Q: What chemical problem does this site pose for a binder?

A: The target is TsaE, a tRNA threonylcarbamoyladenosine biosynthesis protein from Mucispirillum. The site mixes greasy side chains with acidic and basic ones, so a partner must cover hydrophobic surface without burying unpaired charges. All structures and outcomes here come from computation, not measurement.

Q: We have an 86-residue minibinder and these sequences.

Target: MKSEYILKTEEDTKNMAKEIAFDIKNKIIFLNGEIGAGKTTFTKYLVEAFGLKDEVCSPTFALENRYETENGLIIHFDLYRLKSEEELDMIGFYDTLKENATILIEWADKFNIEKYIKKYNIISFKIEDNNIRAVTIK

Starting binder: MEEEREELREEYLEQLRELAREFFRIRRKRRYDEDDYEEMKEIMDEVKELIEEVEEMLDEDLESFYEIGLEYFKNAYLQVIRKEER

Computed backbone of the complex, before any changes:
């Protein structure tokens, strides 16, 4: 799995998702990046790479989207709207992190959740000039 | 008095957390039997009663304070009901 990517087209995002899908399967992934930086597009192609071709939507208003795929469960969270850590308990967030699934979390740094998560990766999307995306993976 | 009110608030919140934990444990199953549906319905009835009790006893609007979490909780239940109808 490469640690850096330059995405000039949507096809580049699709190819990156295919390339890393096996390496991130059943892991917890923090998706960082500003609005429109490509997080939902990446998720769409990751779900396709896992063997599902359903419409993928941003979970900002739904908090959580679940995708049953041929190669496992993908759970996609967006913590943007939550007002407090107490609301995380009400949605069963920490129990969901224990599921056998690939778990994608947008806005993970809004609360200090990383102190309760032993192992995770970070995928950061940065918008560059000319509609190019710079992606780093840690 | 204010300390007693704070202790009562924490007791209500802990009850709500336990109800949510029980509900989502069942909701994560791939298949639901009749007991699962009945239990989830009973949990939601208890949540409704708890919200009303908090408003009465503490004069607090729990829904405005935990708006997003309670909205998600209610929507998760509605999804469960629609699964049963299918």
């Amino acid at each position: 799995m490469k640690s850096e990517y330059i995405l000039k087209t949507e096809e580049d995002t699709k190819n990156m998702a295919k390339e890393i899908a096996f390496d991130i399967k059943n892991k917890i992934i923090f998706l960082n990046g500003e609005i429109g930086a490509g997080k939902t597009t990446f998720t769409k192609y990751l779900v396709e790479a896992f063997g599902l071709k359903d419409e993928v939507c941003s979970p900002t208003f739904a908090l959580e989207n679940r995708y049953e795929t041929e190669n496992g469960l993908i759970i996609h969270f967006d913590l943007y709207r939550l007002k407090s850590e107490e609301e995380l308990d009400m949605i069963g967030f920490y129990d969901t992190l224990k599921e056998n699934a690939t778990i994608l979390i947008e806005w993970a740094d809004k609360f200090n959740i990383e102190k309760y998560i032993k192992k995770y990766n970070i995928i950061s999307f940065k918008i560059e000039d000319n509609n190019i995306r710079a992606v780093t993976i840690k | 008095m204010e300390e007693e009110r704070e202790e009562l608030r924490e007791e209500y919140l802990e009850q709500l957390r336990e109800l949510a934990r029980e509900f989502f444990r069942i909701r994560r199953k791939r298949r639901y039997d009749e007991d699962d549906y009945e239990e989830m319905k009973e949990i939601m009835d208890e949540v409704k009663e708890l919200i009303e009790e908090v408003e009465e006893m503490l004069d607090e609007d729990l829904e405005s304070f935990y708006e997003i979490g309670l909205e998600y909780f209610k929507n998760a239940y509605l999804q469960v009901i629609r699964k049963e109808e299918r």

Each candidate carries swaps in the binder and is compared with the template, the best design so far. What do R27K, Y66V and E67D do?

A: The candidate is inferior by the score. It changes the base at 27 in helix 1, and removes a ring and shortens an acid in helix 3. Neither it nor the start docks reliably, so contacts cannot explain the result.

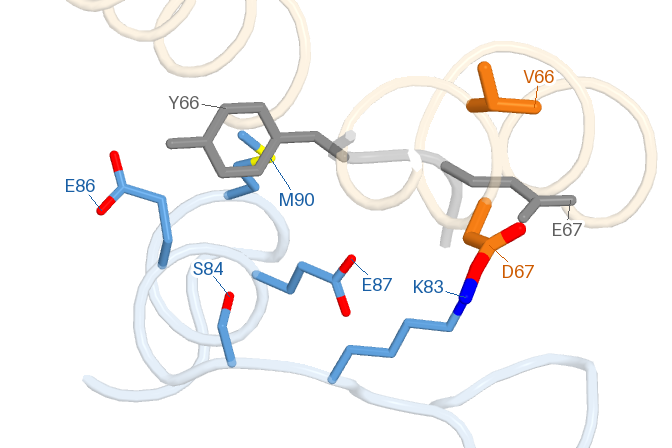
Binder swaps E67D and Y66V with target E86, E87 and M90; old side chains are gray, new ones orange and target residues blue. In every panel, a dashed line is a polar contact in that particular model; the description keeps to bonds found in a majority of the models.

Q: And R21K with R28P?

A: The pair is computed to be unfavorable. Proline can disrupt a helix, here helix 1, but with the docking still unresolved that is only a guess.

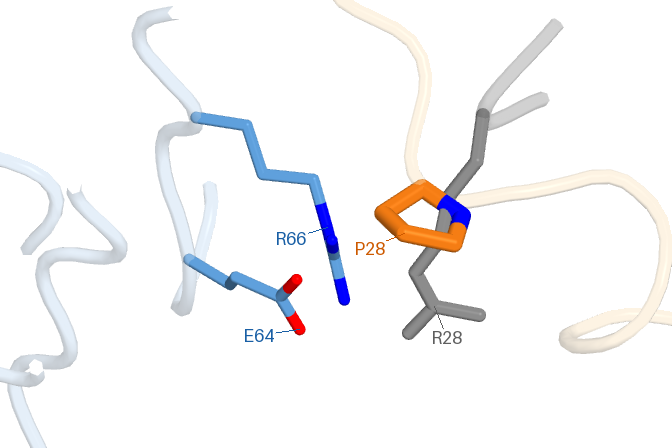
Binder swap R28P with target E64 and R66.

Q: What about R28Q and F73Y?

A: This candidate is predicted to bind more weakly. Helix 1 loses a charge and helix 3 gains a hydroxyl, with no dependable interface to interpret.

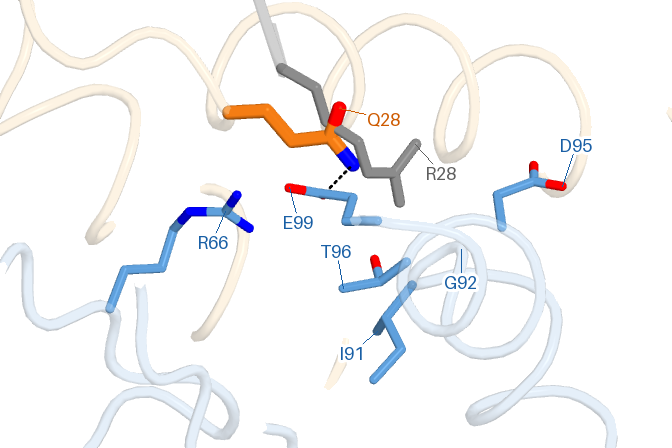
Binder swap R28Q with target R66, D95 and E99.

Q: How do R27H and Y66F fare?

A: They are inferior by the score. A mostly neutral ring replaces arginine and the tyrosine loses its hydroxyl, but the binder's placement stays uncertain.

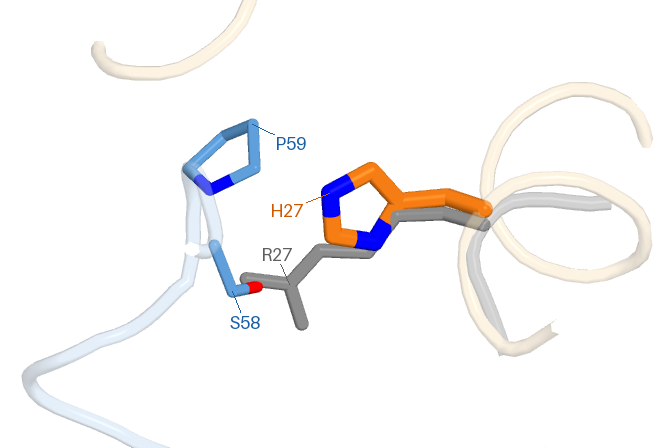
Binder swap R27H with target S58 and P59.

Q: What comes of R28A with E71D?

A: The combination is computed to be unfavorable. Both side chains get shorter, and again there are no trustworthy contacts to say why it matters.

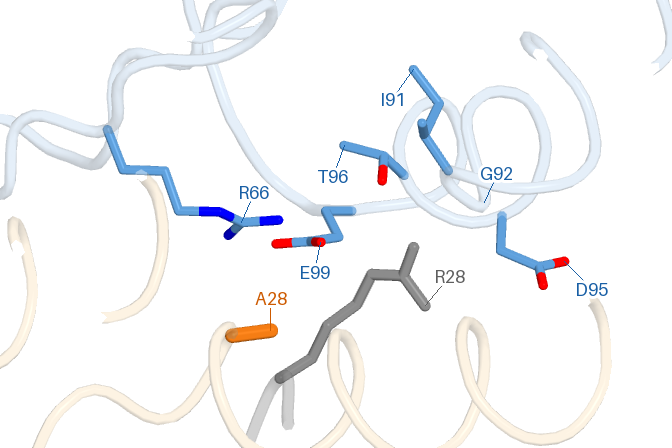
Binder swap R28A with target R66, D95 and E99.

Q: And L70R with E71K?

A: These are predicted to destabilize the complex. Helix 3 turns more positive without finding a definite position on the target. The start remains the template.

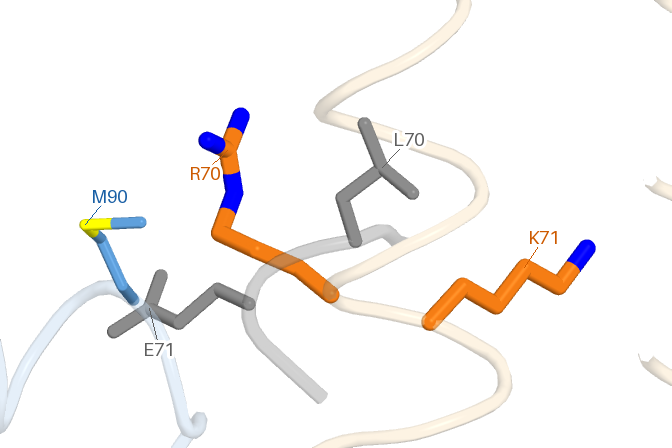
Binder swaps E71K and L70R with target M90.

Q: What about A20I with E71D?

A: This candidate is superior by the score and becomes the template. A defined docking appears, with the new I20 in helix 1 resting against target M90, while D71 has no consistent partner. A larger hydrophobic side chain plausibly anchors on the methionine, though A20I is never tried alone.

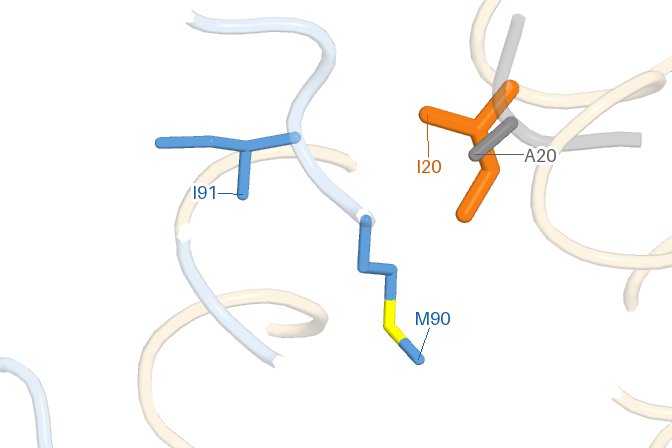
Binder swap A20I with target M90 and I91.

Q: On that template, what do R21I, F65H and I68V do?

A: They are predicted to weaken binding. In the template, R21 forms a salt bridge with target D95, F65 grazes target E86, and I68 lies against target R81, L82 and E87. The docking becomes uncertain, perhaps because the ion pair goes and valine fills less space.

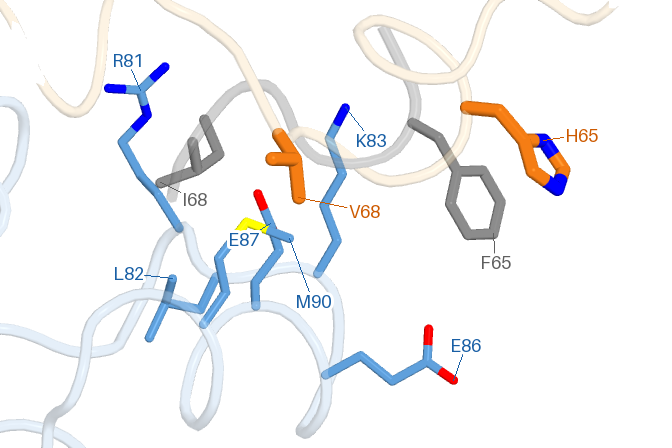
Binder swaps I68V and F65H with target R81, L82, E86 and E87.

Q: And R27W with I68Y?

A: The result is computed to be unfavorable. R27 pairs with target E64 while lying along the like-charged target R66. Tryptophan cannot keep that salt bridge, and tyrosine may be too bulky for the place I68 fills. No reliable docking survives.

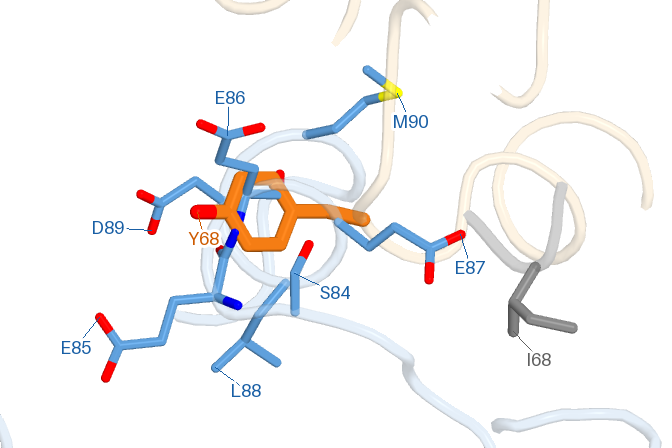
Binder swap I68Y with target E86, E87 and M90.

Q: How about Y66L, Y72V and K83N?

A: The candidate is far inferior by the score, and its placement is unresolved. Binder Y66 hydrogen-bonds to target E86 and touches E87 and M90. Binder Y72 covers target L63, E64 and I91 and hydrogen-bonds to E64, while binder K83 pairs with target E68. Both rings and the charge go together, so the blame cannot be divided.

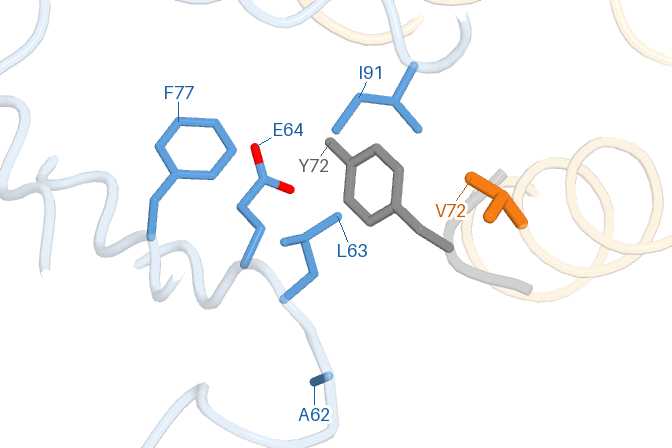
Binder swap Y72V with target L63, E64 and I91.

Q: What happens with I68L and K83R?

A: They are predicted to destabilize the complex. Both preserve the general chemistry, yet the contacts of I68 and the bridge from binder K83 to target E68 give way to an uncertain docking. Shape may matter at 68, although none of its swaps is isolated.

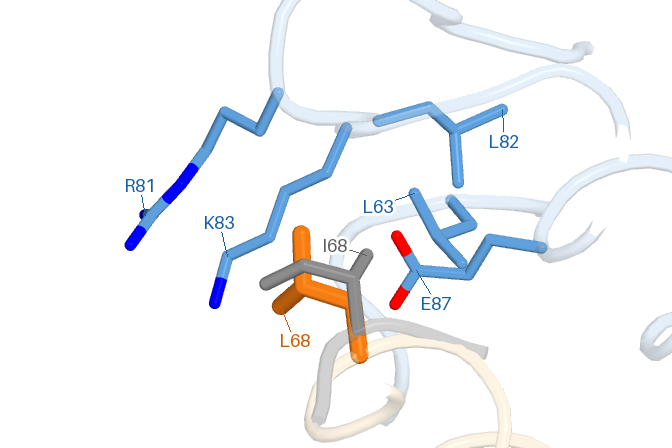
Binder swap I68L with target L63, R81, L82 and E87.

Q: And R21H, S64Q and K83Y?

A: The candidate is about level by the score, so the template stays. H21 trades the bridge to target D95 for a hydrogen bond to the backbone of target D89 and contact with M90 and G92. Binder Q64 and Y83 find no lasting partners. Binder R17 leaves target M90 to pair with D89, and binder Y72 reaches target F61. Gains seem to offset losses, suggesting that the original bridges from 21 and 83 are replaceable.

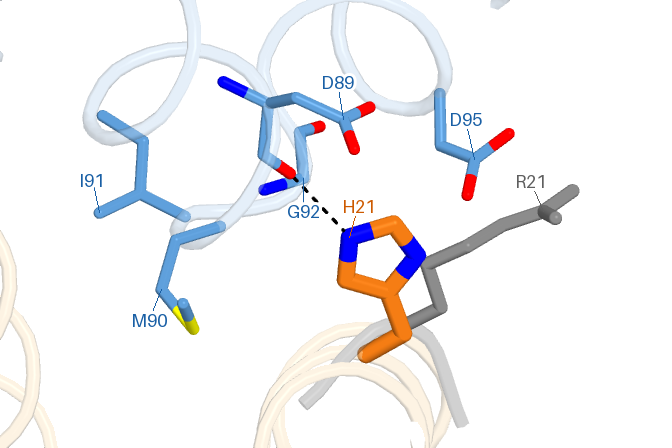
Binder swap R21H with target D89, M90, G92 and D95.

Q: What of R21Q, F24Y and R28K?

A: This set is predicted to bind much more weakly, with no settled docking. Glutamine gives up the salt bridge to target D95, tyrosine adds a hydroxyl where F24 meets the greasy target I91, and lysine alters the contact R28 makes with target D95 and E99. Any of these could contribute.

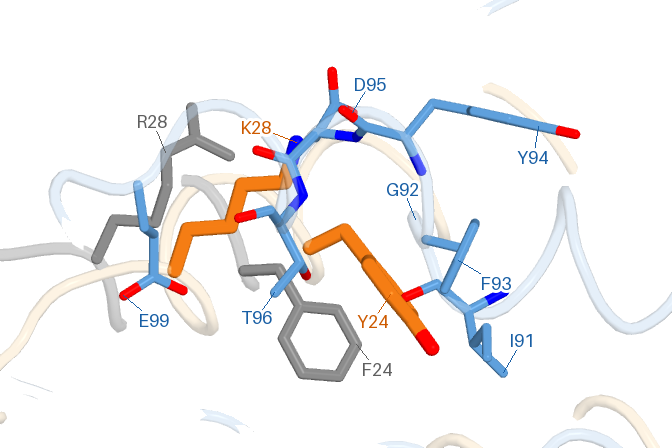
Binder swaps R28K and F24Y with target I91, D95 and E99.

Q: And L16A with Y72E?

A: They are computed to be strongly unfavorable, and the docking loses definition. L16 only brushes target M90, whereas Y72 covers target L63, E64 and I91. An acid beside E64 and two hydrophobic residues seems the likelier problem.

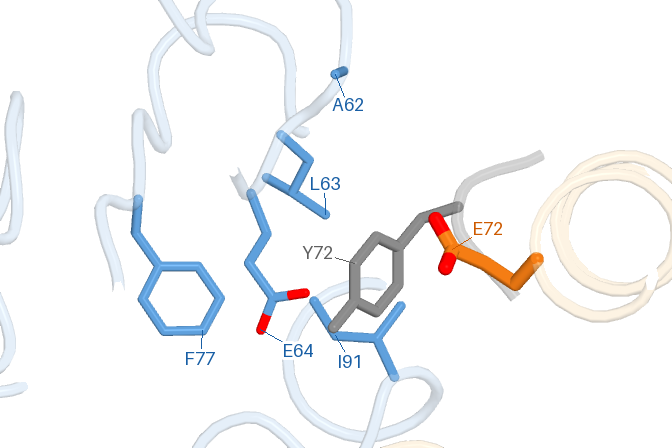
Binder swap Y72E with target L63, E64 and I91.

Q: What do L13K, S64Q and Y72F give?

A: A candidate far superior by the score, which becomes the template. Position 13 in helix 1, previously without a partner, now forms a salt bridge with target E86. F72 keeps the ring against target L63, E64 and I91 without the hydrogen bond, so the hydroxyl looks dispensable. Binder Q64 makes no persistent contact.

Elsewhere, binder R17 meets target E86 and binder R28 pairs with target D95, while binder R27 slips off target R66 and binder K83 loses its bridge. The new charge pair and the less polar ring are both plausible causes.

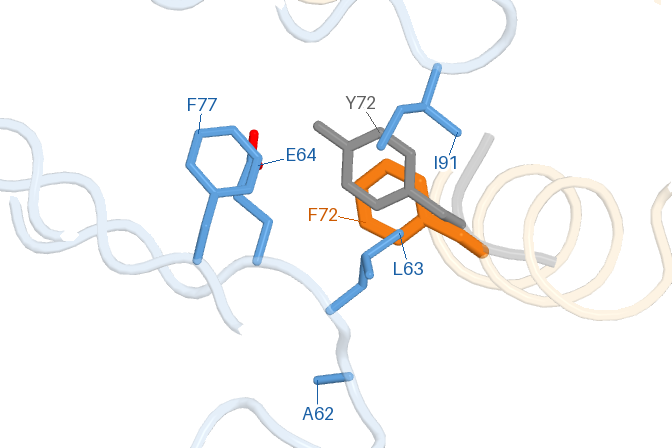
Binder swap Y72F with target L63, E64 and I91.

Q: From there, what about F24L and R28A?

A: They are predicted to stabilize the complex, and both are carried forward. Locally, contact shrinks. F24 rests on target I91, but L24 only skims M90, I91 and G92. A28 gives up arginine's bridge to target D95, its contact with E99 and its hydrogen bond to the G92 backbone.

However, the binder shifts. Its L16 settles onto target M90, its R27 returns to target R66, and its Q64 hydrogen-bonds to the backbone of target R81, while its R17 and Y66 leave target E86. Smaller side chains may permit a better overall seating. R28A also appears in an earlier, inferior candidate, so its effect may depend on context.

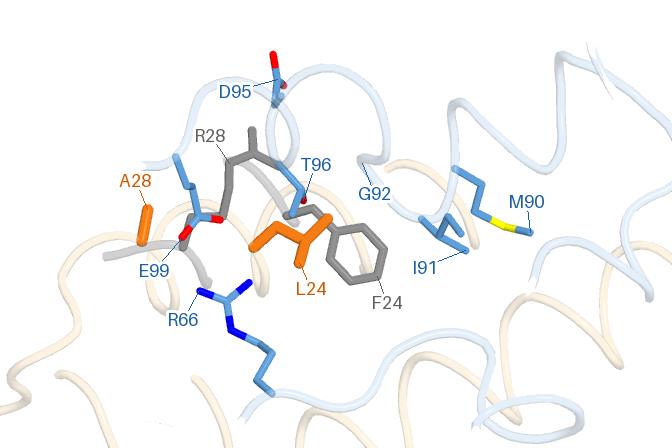
Binder swaps R28A and F24L with target M90, I91, D95 and E99.

Q: How do R30E and R86N fare?

A: They are predicted to destabilize the complex greatly, leaving the docking unresolved. Both lie in binder loops. R30 pairs with target E68 and touches L73, while R86 only grazes target D54. Turning the attraction to E68 into repulsion is the more likely cause.

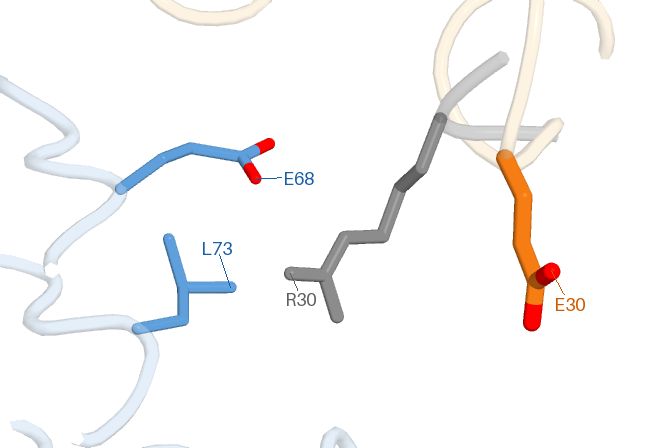
Binder swap R30E with target E68 and L73.

Q: And F72L with K83A?

A: The candidate is far inferior by the score and cannot be placed with confidence. Leucine replaces the ring over target L63, E64 and I91, and alanine removes binder K83's bridge to target E68, which this template has regained. Earlier candidates lose that bridge without faring worse, which points toward the ring, though not conclusively.

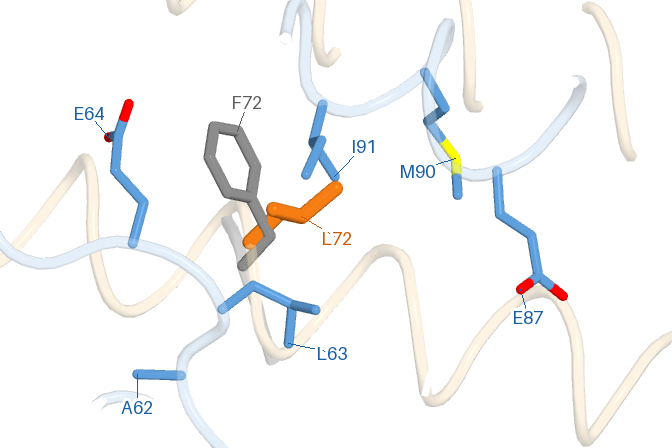
Binder swap F72L with target L63, E64 and I91.

Q: Which design is best overall?

A: The one carrying L13K, A20I, F24L, R28A, S64Q, E71D and Y72F. It is far superior to the start by the score, and its interface is predicted with confidence.

Its sequence is: MEEEREELREEYKEQLRELIREFLRIRAKRRYDEDDYEEMKEIMDEVKELIEEVEEMLDEDLEQFYEIGLDFFKNAYLQVIRKEER

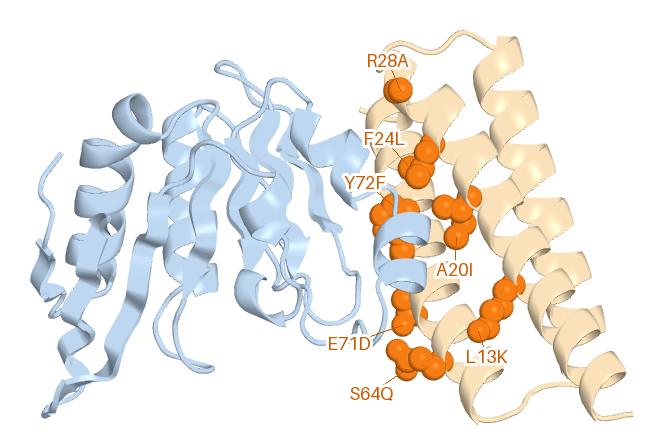
The final complex, with the target pale blue, the binder pale orange and side chains that differ from the start as orange spheres.

Q: What does this target want from a binder?

A: The predictions favor a hydrophobic center built from helices 1 and 3. Binder L16, R17, I20, F65 and I68 surround target M90, with I68 also reaching target L63, R81, L82 and E87. Position 20 appears to suit a sizeable hydrophobe, 68 isoleucine, and 72 an aromatic ring over target L63 and I91.

Around that center they favor complementary charges: binder K13 with target E86, binder R27 with target E64, binder R30 and K83 with target E68, and binder D71 with target R81. Neutral amides add hydrogen bonds, from binder Q64 to target R81 and E87, binder N75 to target E64 and N65, and binder Q79 to the backbone of target R66.

They disfavor candidates that remove the ring at 72, reshape 68 or put an acid at 30, although each lesson rests on combined swaps. At 24 and 28, smaller side chains can be favored even at the cost of local contacts.